# Designing a minibinder against an HU family protein

The target is an HU family DNA-binding protein from Accumulibacter sp.: MSTNSPERRVQQGEKMFSKHLQTKIAERADIDEKVVAAVMAAALVEAVLHLQDRDELRFARLGTLRVHRAPWSIHTNPATGITVEKEGPVRVRFKPARSLRTALANGRLQWRSYRAPDVLSFL

The starting design is a 69-residue minibinder: MKKLSEEELREAFKQYFKAYMIILRNFFAIDDDDIISERGVNSFLSHAGNVFKGYDPELLKKFYEEETS

Predicted complex (target, then binder):
Amino acid sequence: MSTNSPERRVQQGEKMFSKHLQTKIAERADIDEKVVAAVMAAALVEAVLHLQDRDELRFARLGTLRVHRAPWSIHTNPATGITVEKEGPVRVRFKPARSLRTALANGRLQWRSYRAPDVLSFL
Amino acid sequence: MKKLSEEELREAFKQYFKAYMIILRNFFAIDDDDIISERGVNSFLSHAGNVFKGYDPELLKKFYEEETS
């Protein structure tokens, strides 16, 4: 038995946030929740692609994701003598913005007074 | 759901486009040169095609050109 239709899963299954947070975003921005879900799904894909290309992605006022790639290494199998190139391990780190810690400790975020229409009017 | 008229679609596309660009440009701080590159444009149009299924992709491309010209 399946409780999910393909249409419903597409609308909700690609969201980056909990359903509650997604609803709150739509309310604050005064836009359709379906538009929020669609934009955030696309934004997730673009964030991953940007990290693949630039090894860094900034989240305004929240912090920065960084990708650390160890150098390529050359491995010789001691049993066979065969040499292969092997990409080093990849690690991802989040460094929080300095102001985020202060805002959370304060119990008031500057973003609560943020006017969403002003942001969405920029292009 | 009823199919949107061309004008209704243009307005919905414009709202989607504006929100998308604000997130990439202002929230992610992605360089404009990356956003409007051939790869970036193709990525956007692919996303828009998924959002606006059932509409002519060439019409969506026309709307994109209207927003960026």

The target site combines a largely nonpolar helical surface (Val35 to Ala47), polar side chains (Glu46, His50, Asp53, Arg54) and a strand and loop (Leu57 to Leu62). The binder meets it mainly with helices 1 and 3.

All structures and binding outcomes here come from a predictive model, and none is measured experimentally. Each trial mutates the parent, the best design so far.

## p.Gln15Ser + p.Tyr16Phe + p.Ala19Leu

What does making helix 1 more hydrophobic do? The predicted effect is positive, and this becomes the parent. Leu19 reaches target Ile31 and Val36, beyond the Val39 that alanine touched. Phe16 keeps tyrosine's contacts with target Ala38 and Val39, and Ser15 grazes target Val35. Fuller nonpolar coverage plausibly helps, though no mutation is isolated.

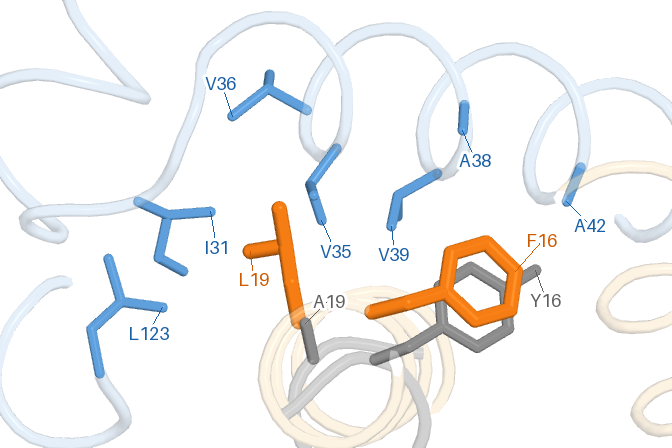
p.Tyr16Phe and p.Ala19Leu near target Ile31, Val36, Ala38 and Val39, with old side chains gray, new ones orange and target residues blue. Throughout, dashed lines are the polar contacts of just the one model drawn; a bond that most other predictions lack is treated as absent in the text.

## p.Tyr20Arg + p.Phe27Ile + p.Arg39Gln

Can the binder trade two rings and move a positive charge? This is predicted to be very harmful, and the model cannot place the binder reliably. In the parent, Tyr20 lies against target Ala42 and Glu46, Phe27 against target Phe59 and Leu62, and Arg39 pairs with target Asp53. Any of these losses could matter.

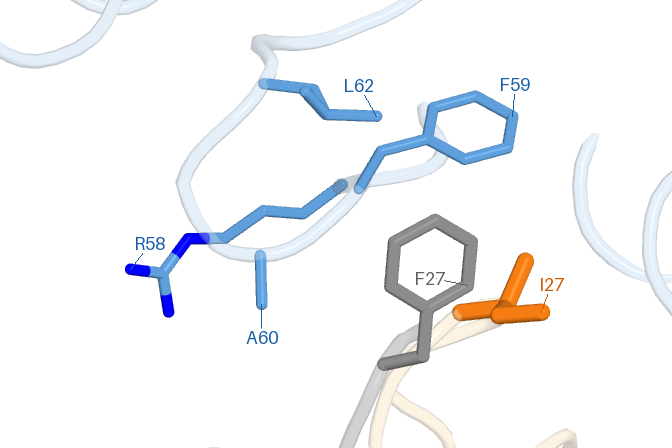
p.Phe27Ile beside target Phe59, Ala60 and Leu62.

## p.Leu24Phe + p.His47Lys

What if helix 1 gains a ring and helix 3 loses one? Predicted affinity is far lower, with no dependable pose. Binder Leu24 and His47 both contact target Glu46, and His47 also covers target Ala42 and Val45. Lysine suits Glu46 in charge but may not replace the ring's fit, or Phe24 may crowd the site.

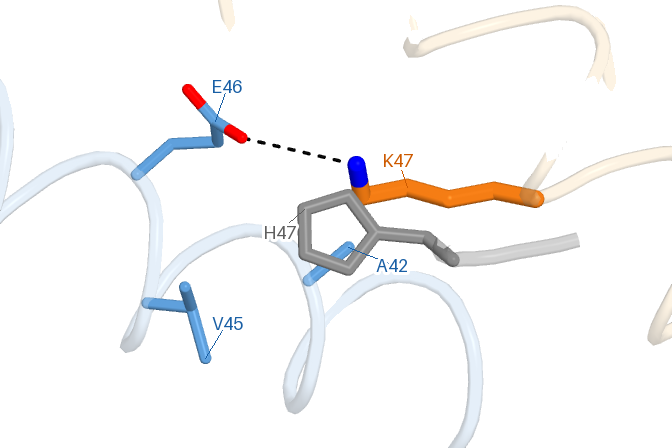
p.His47Lys beside target Ala42, Val45 and Glu46.

## p.Phe16Trp + p.Phe27Asp + p.Ser43Arg

How does a larger ring fare alongside two new charges? The calculation strongly disfavors them and leaves the pose uncertain. Asp27 puts a carboxylate where phenylalanine met nonpolar target Phe59 and Leu62, a likely cost. Trp16 and Arg43, which replaces a hydrogen-bond partner of target Glu46, cannot be judged separately.

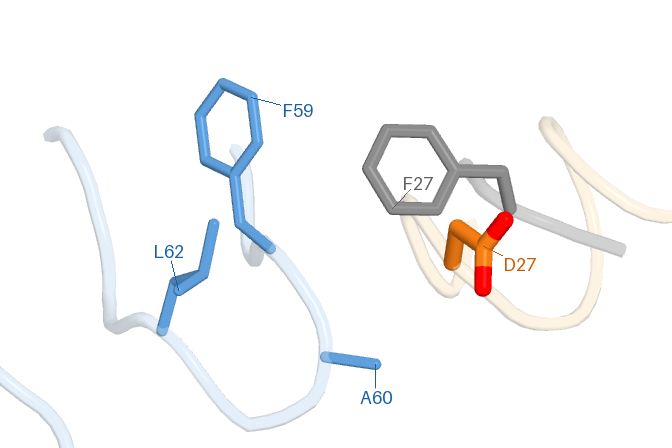
p.Phe27Asp near target Phe59, Ala60 and Leu62.

## p.Phe16Tyr + p.Ile30Glu + p.Arg39Tyr

What follows from two tyrosines and an acidic loop residue? The binder is much less likely to bind, by the model, which finds no convincing placement. Tyr16 was accommodated in the starting design, so suspicion falls on losing Ile30's contact with target His50 or Arg39's salt bridge to target Asp53.

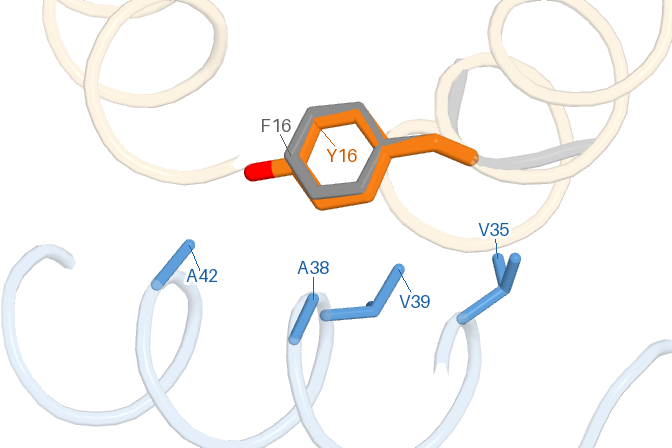
p.Phe16Tyr near target Val35, Ala38 and Val39.

## p.Ile23Thr + p.Ser43His

What about a smaller residue in helix 1 and a larger one in helix 3? The pair is predicted to be helpful and is carried forward. His43 retains serine's hydrogen bond to target Glu46 and also rests against that residue, which may explain the gain. Thr23, like isoleucine, only skims target Val39, Met40 and Ala43.

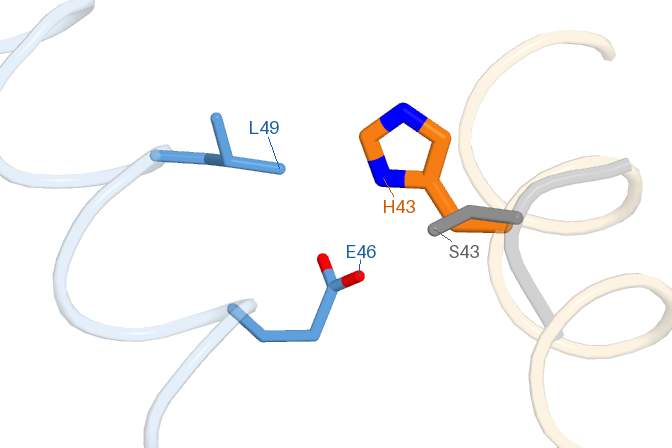
p.Ser43His beside target Glu46 and Leu49.

## p.Ala29Ile + p.Ile36Leu + p.Val51Ala

Does reshuffling aliphatic bulk matter? Predicted affinity is higher, making this the new parent. In the binder's loop, Ile29 settles against target Arg58 and Ala60, where alanine only brushed Arg58. That looks the likeliest cause, since position 36 has no stable target contact before or after, and Ala51 has less contact with target Ala38 than valine did.

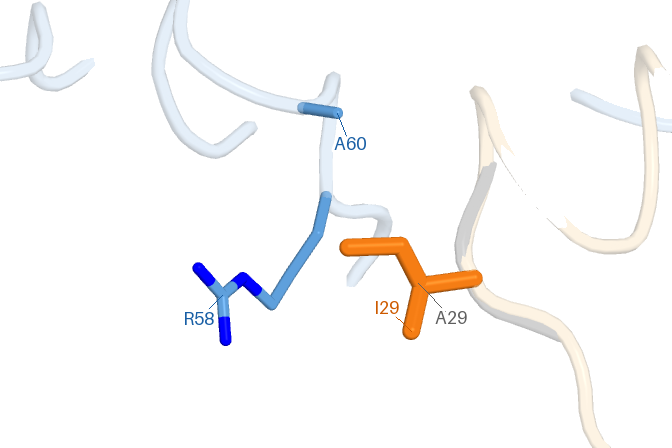
p.Ala29Ile beside target Arg58 and Ala60.

## p.Tyr20Trp + p.Phe27Leu + p.Asp34Glu

How do three substitutions of similar chemistry compare? They are predicted to be harmless, without gain, so the parent stays. Trp20 still covers target Ala42 and Glu46, and Glu34 in helix 2 preserves the salt bridge to target Arg54. Leu27 loses target Leu62 but keeps Phe59 and the backbone hydrogen bond to Ala60.

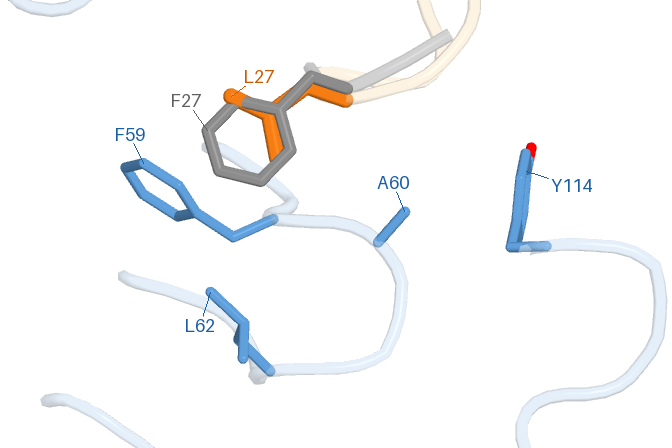
p.Phe27Leu near target Phe59, Ala60 and Leu62.

## p.Arg25Lys + p.Asp34Lys

What happens with two lysines, one reversing a charge? The predicted effect is neutral, and the parent is retained. Lys34 gives up the salt bridge and lies against target Arg54 despite their like charges, while Lys25 gains contact with target Phe122. Either the bridge contributes little or the new contacts compensate.

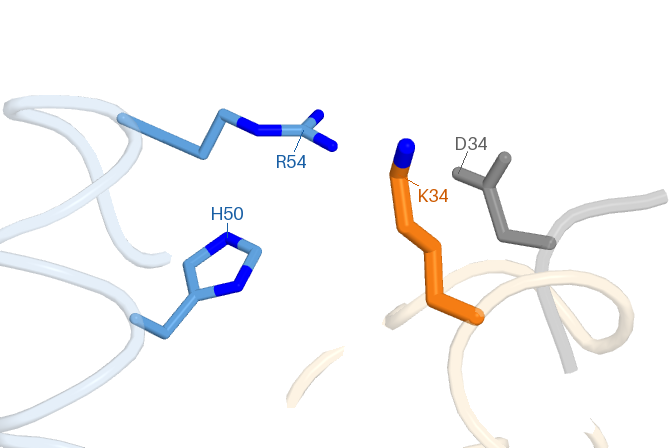
p.Asp34Lys near target His50 and Arg54.

## p.Asn26Phe + p.Ile30Asn + p.His47Leu

Can polar and nonpolar positions trade character? The predicted effect is strongly negative, and no trustworthy pose emerges. Asn30 replaces the isoleucine against target His50, and Leu47 cannot reproduce histidine's hydrogen bond to target Glu46. Phe26 adds bulk where asparagine grazed target Ala60 and Pro117. The blame cannot be divided.

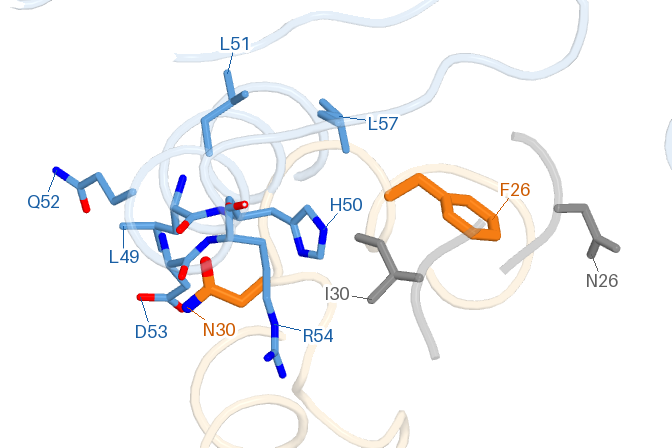
p.Asn26Phe and p.Ile30Asn, shown with target His50, Arg54 and Leu57.

## p.Phe16Ala + p.His43Trp + p.His47Tyr

What if bulk moves from helix 1 to helix 3? The calculation heavily disfavors it, and the binder shifts. Trp43 now meets target Val45 and Leu49, and Tyr47 meets target Gln11, Ala41 and Ala42, so both histidine hydrogen bonds to target Glu46 disappear. Ala16 only skims target Val35 and Val39. The new contacts apparently cannot replace the old.

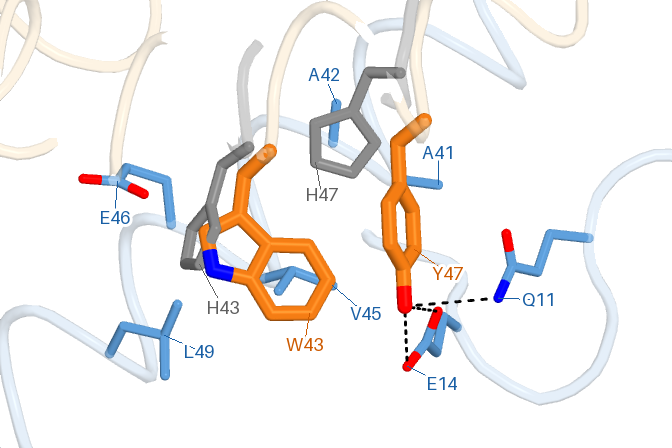
p.His47Tyr and p.His43Trp near target Gln11, Ala42, Val45, Glu46 and Leu49.

## p.Lys18Phe + p.Phe28Trp

Does more aromatic bulk in helix 1 help? Predicted affinity is lower. Trp28 keeps target Ala47, Leu57 and Phe59 and trades nonpolar contact with Ala43 for a hydrogen bond to its backbone. Binder Phe27 loses target Leu62, perhaps displaced by the larger ring. Phe18 makes no lasting contact, where lysine brushed target Leu123.

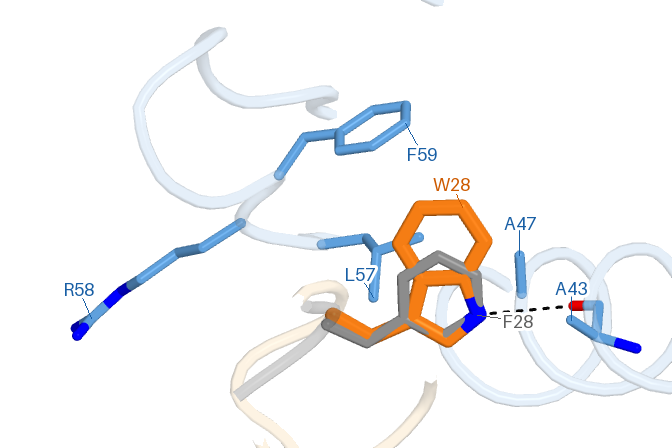
p.Phe28Trp among target Ala43, Ala47, Leu57 and Phe59.

## p.Phe16Glu + p.Asn26Asp + p.Phe27Leu

How does helix 1 take two acids and a leucine? The set is predicted to be very harmful, leaving the placement unresolved. Leu27 was tolerated earlier, which points to the acids. Glu16 would bring charge against nonpolar target Ala38 and Val39, though Asp26 may contribute.

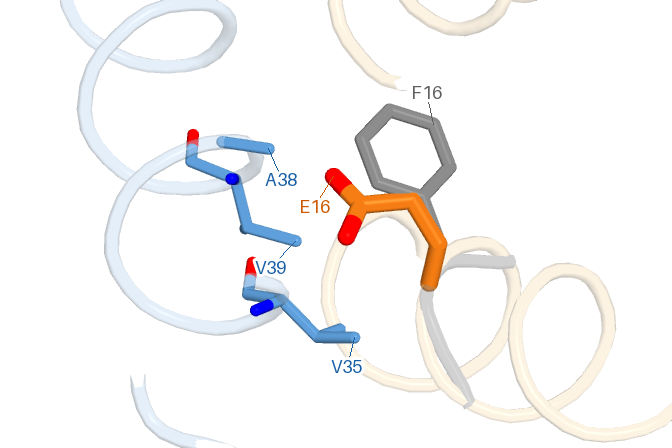
p.Phe16Glu near target Val35, Ala38 and Val39.

## p.Phe27Val + p.Phe28Val + p.Ile29Leu

Can aliphatic residues fill this whole stretch? By the model, binding is much less likely, and the pose is unreliable. Valines probably cannot fill the space the two rings occupy against target Ala43, Ala47, Leu57, Phe59 and Leu62, and they favor helices less. Leu29's role is unclear.

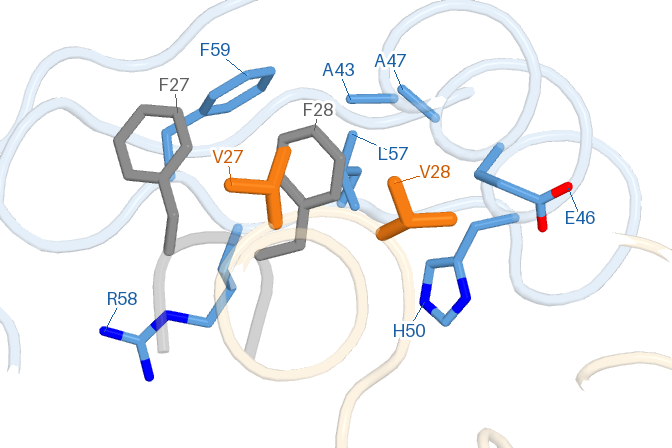
p.Phe28Val and p.Phe27Val near target Ala43, Ala47, Leu57 and Phe59.

## p.Leu19Tyr + p.Asp34Asn

What comes of adding a ring and neutralizing an acid? Predicted affinity is far lower, without a credible pose. Tyrosine may be too large or polar for leucine's place among target Ile31, Val36 and Val39. Losing the bridge to target Arg54 is a weaker explanation, because the Lys34 variant also lacked it.

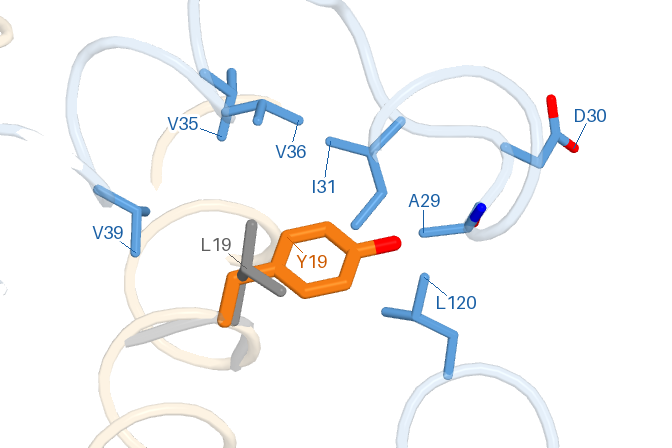
p.Leu19Tyr near target Ile31, Val36 and Val39.

## p.Tyr20Phe + p.Phe27Trp

Are these aromatics interchangeable? The predicted effect is about nil, so the parent stands. Phe20 keeps target Ala42 and Glu46, suggesting the hydroxyl is dispensable. Trp27 loses the side-chain contacts with target Phe59 and Leu62 but holds the backbone hydrogen bond to Ala60, while binder Leu24 gains contact with target Glu46.

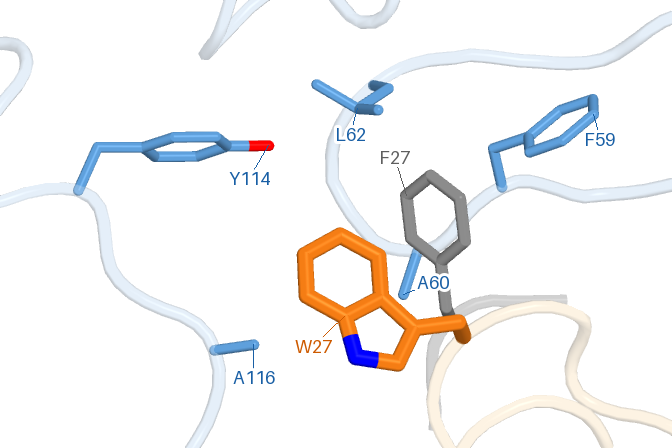
p.Phe27Trp near target Phe59, Ala60 and Leu62.

## p.Ile29Phe + p.Asp34Asn

What does an aromatic loop residue do alongside Asn34? The calculation strongly disfavors the pair and cannot settle on a pose. Phenylalanine may not fit where isoleucine meets target Arg58 and Ala60. However, both Asn34 variants fare badly, so asparagine itself could be responsible, for reasons the contacts do not reveal.

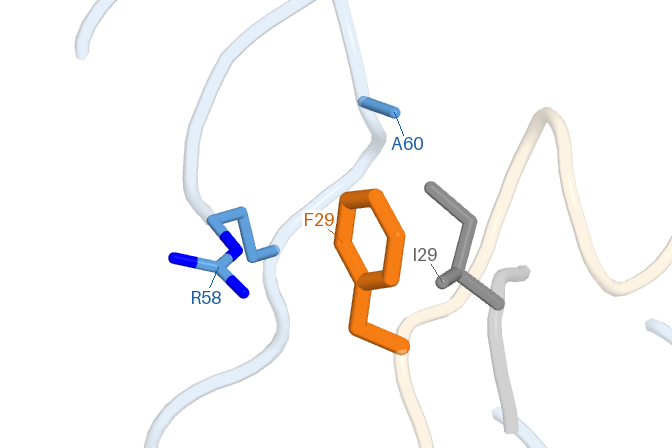
p.Ile29Phe beside target Arg58 and Ala60.

## The resulting design

The best design carries p.Gln15Ser + p.Tyr16Phe + p.Ala19Leu + p.Ile23Thr + p.Ala29Ile + p.Ile36Leu + p.Ser43His + p.Val51Ala. It is predicted to be much more likely to bind than the start, and its interface is modelled confidently.

Its sequence is: MKKLSEEELREAFKSFFKLYMITLRNFFIIDDDDILSERGVNHFLSHAGNAFKGYDPELLKKFYEEETS

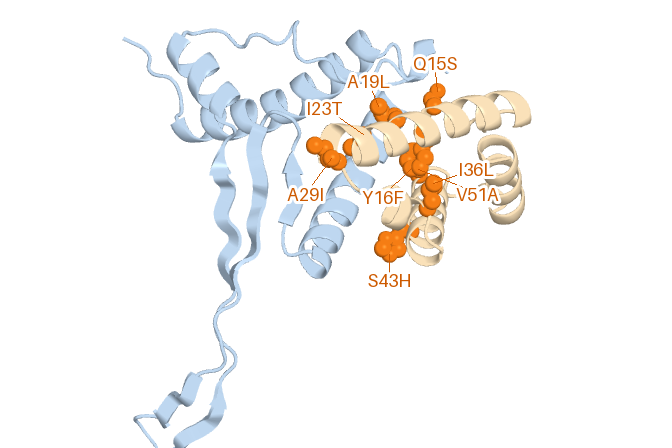
The final complex, with the target pale blue, the binder pale orange and side chains that differ from the start as orange spheres.

## What this target wants

The predictions favor nonpolar side chains along the target's helical surface: Phe16 over target Ala38 and Val39, Leu19 among target Ile31, Val36 and Val39, and an aromatic residue at binder position 20. Toward the strand, they favor binder Phe28, Ile29 and Ile30. Position 27 accepts phenylalanine, leucine or tryptophan, each preserving the backbone hydrogen bond to target Ala60.

Around target Glu46, the model favors binder histidines at 43 and 47, which combine close contact with hydrogen bonding. Binder Arg39 is best kept opposite target Asp53, whereas the charge at position 34 appears flexible.

The calculations argue against acids at binder positions 16, 27 and 30, paired valines at 27 and 28, larger rings at 19, 28 and 29, asparagine at 34, and replacing His47. Every trial combines mutations, so these preferences remain inferences.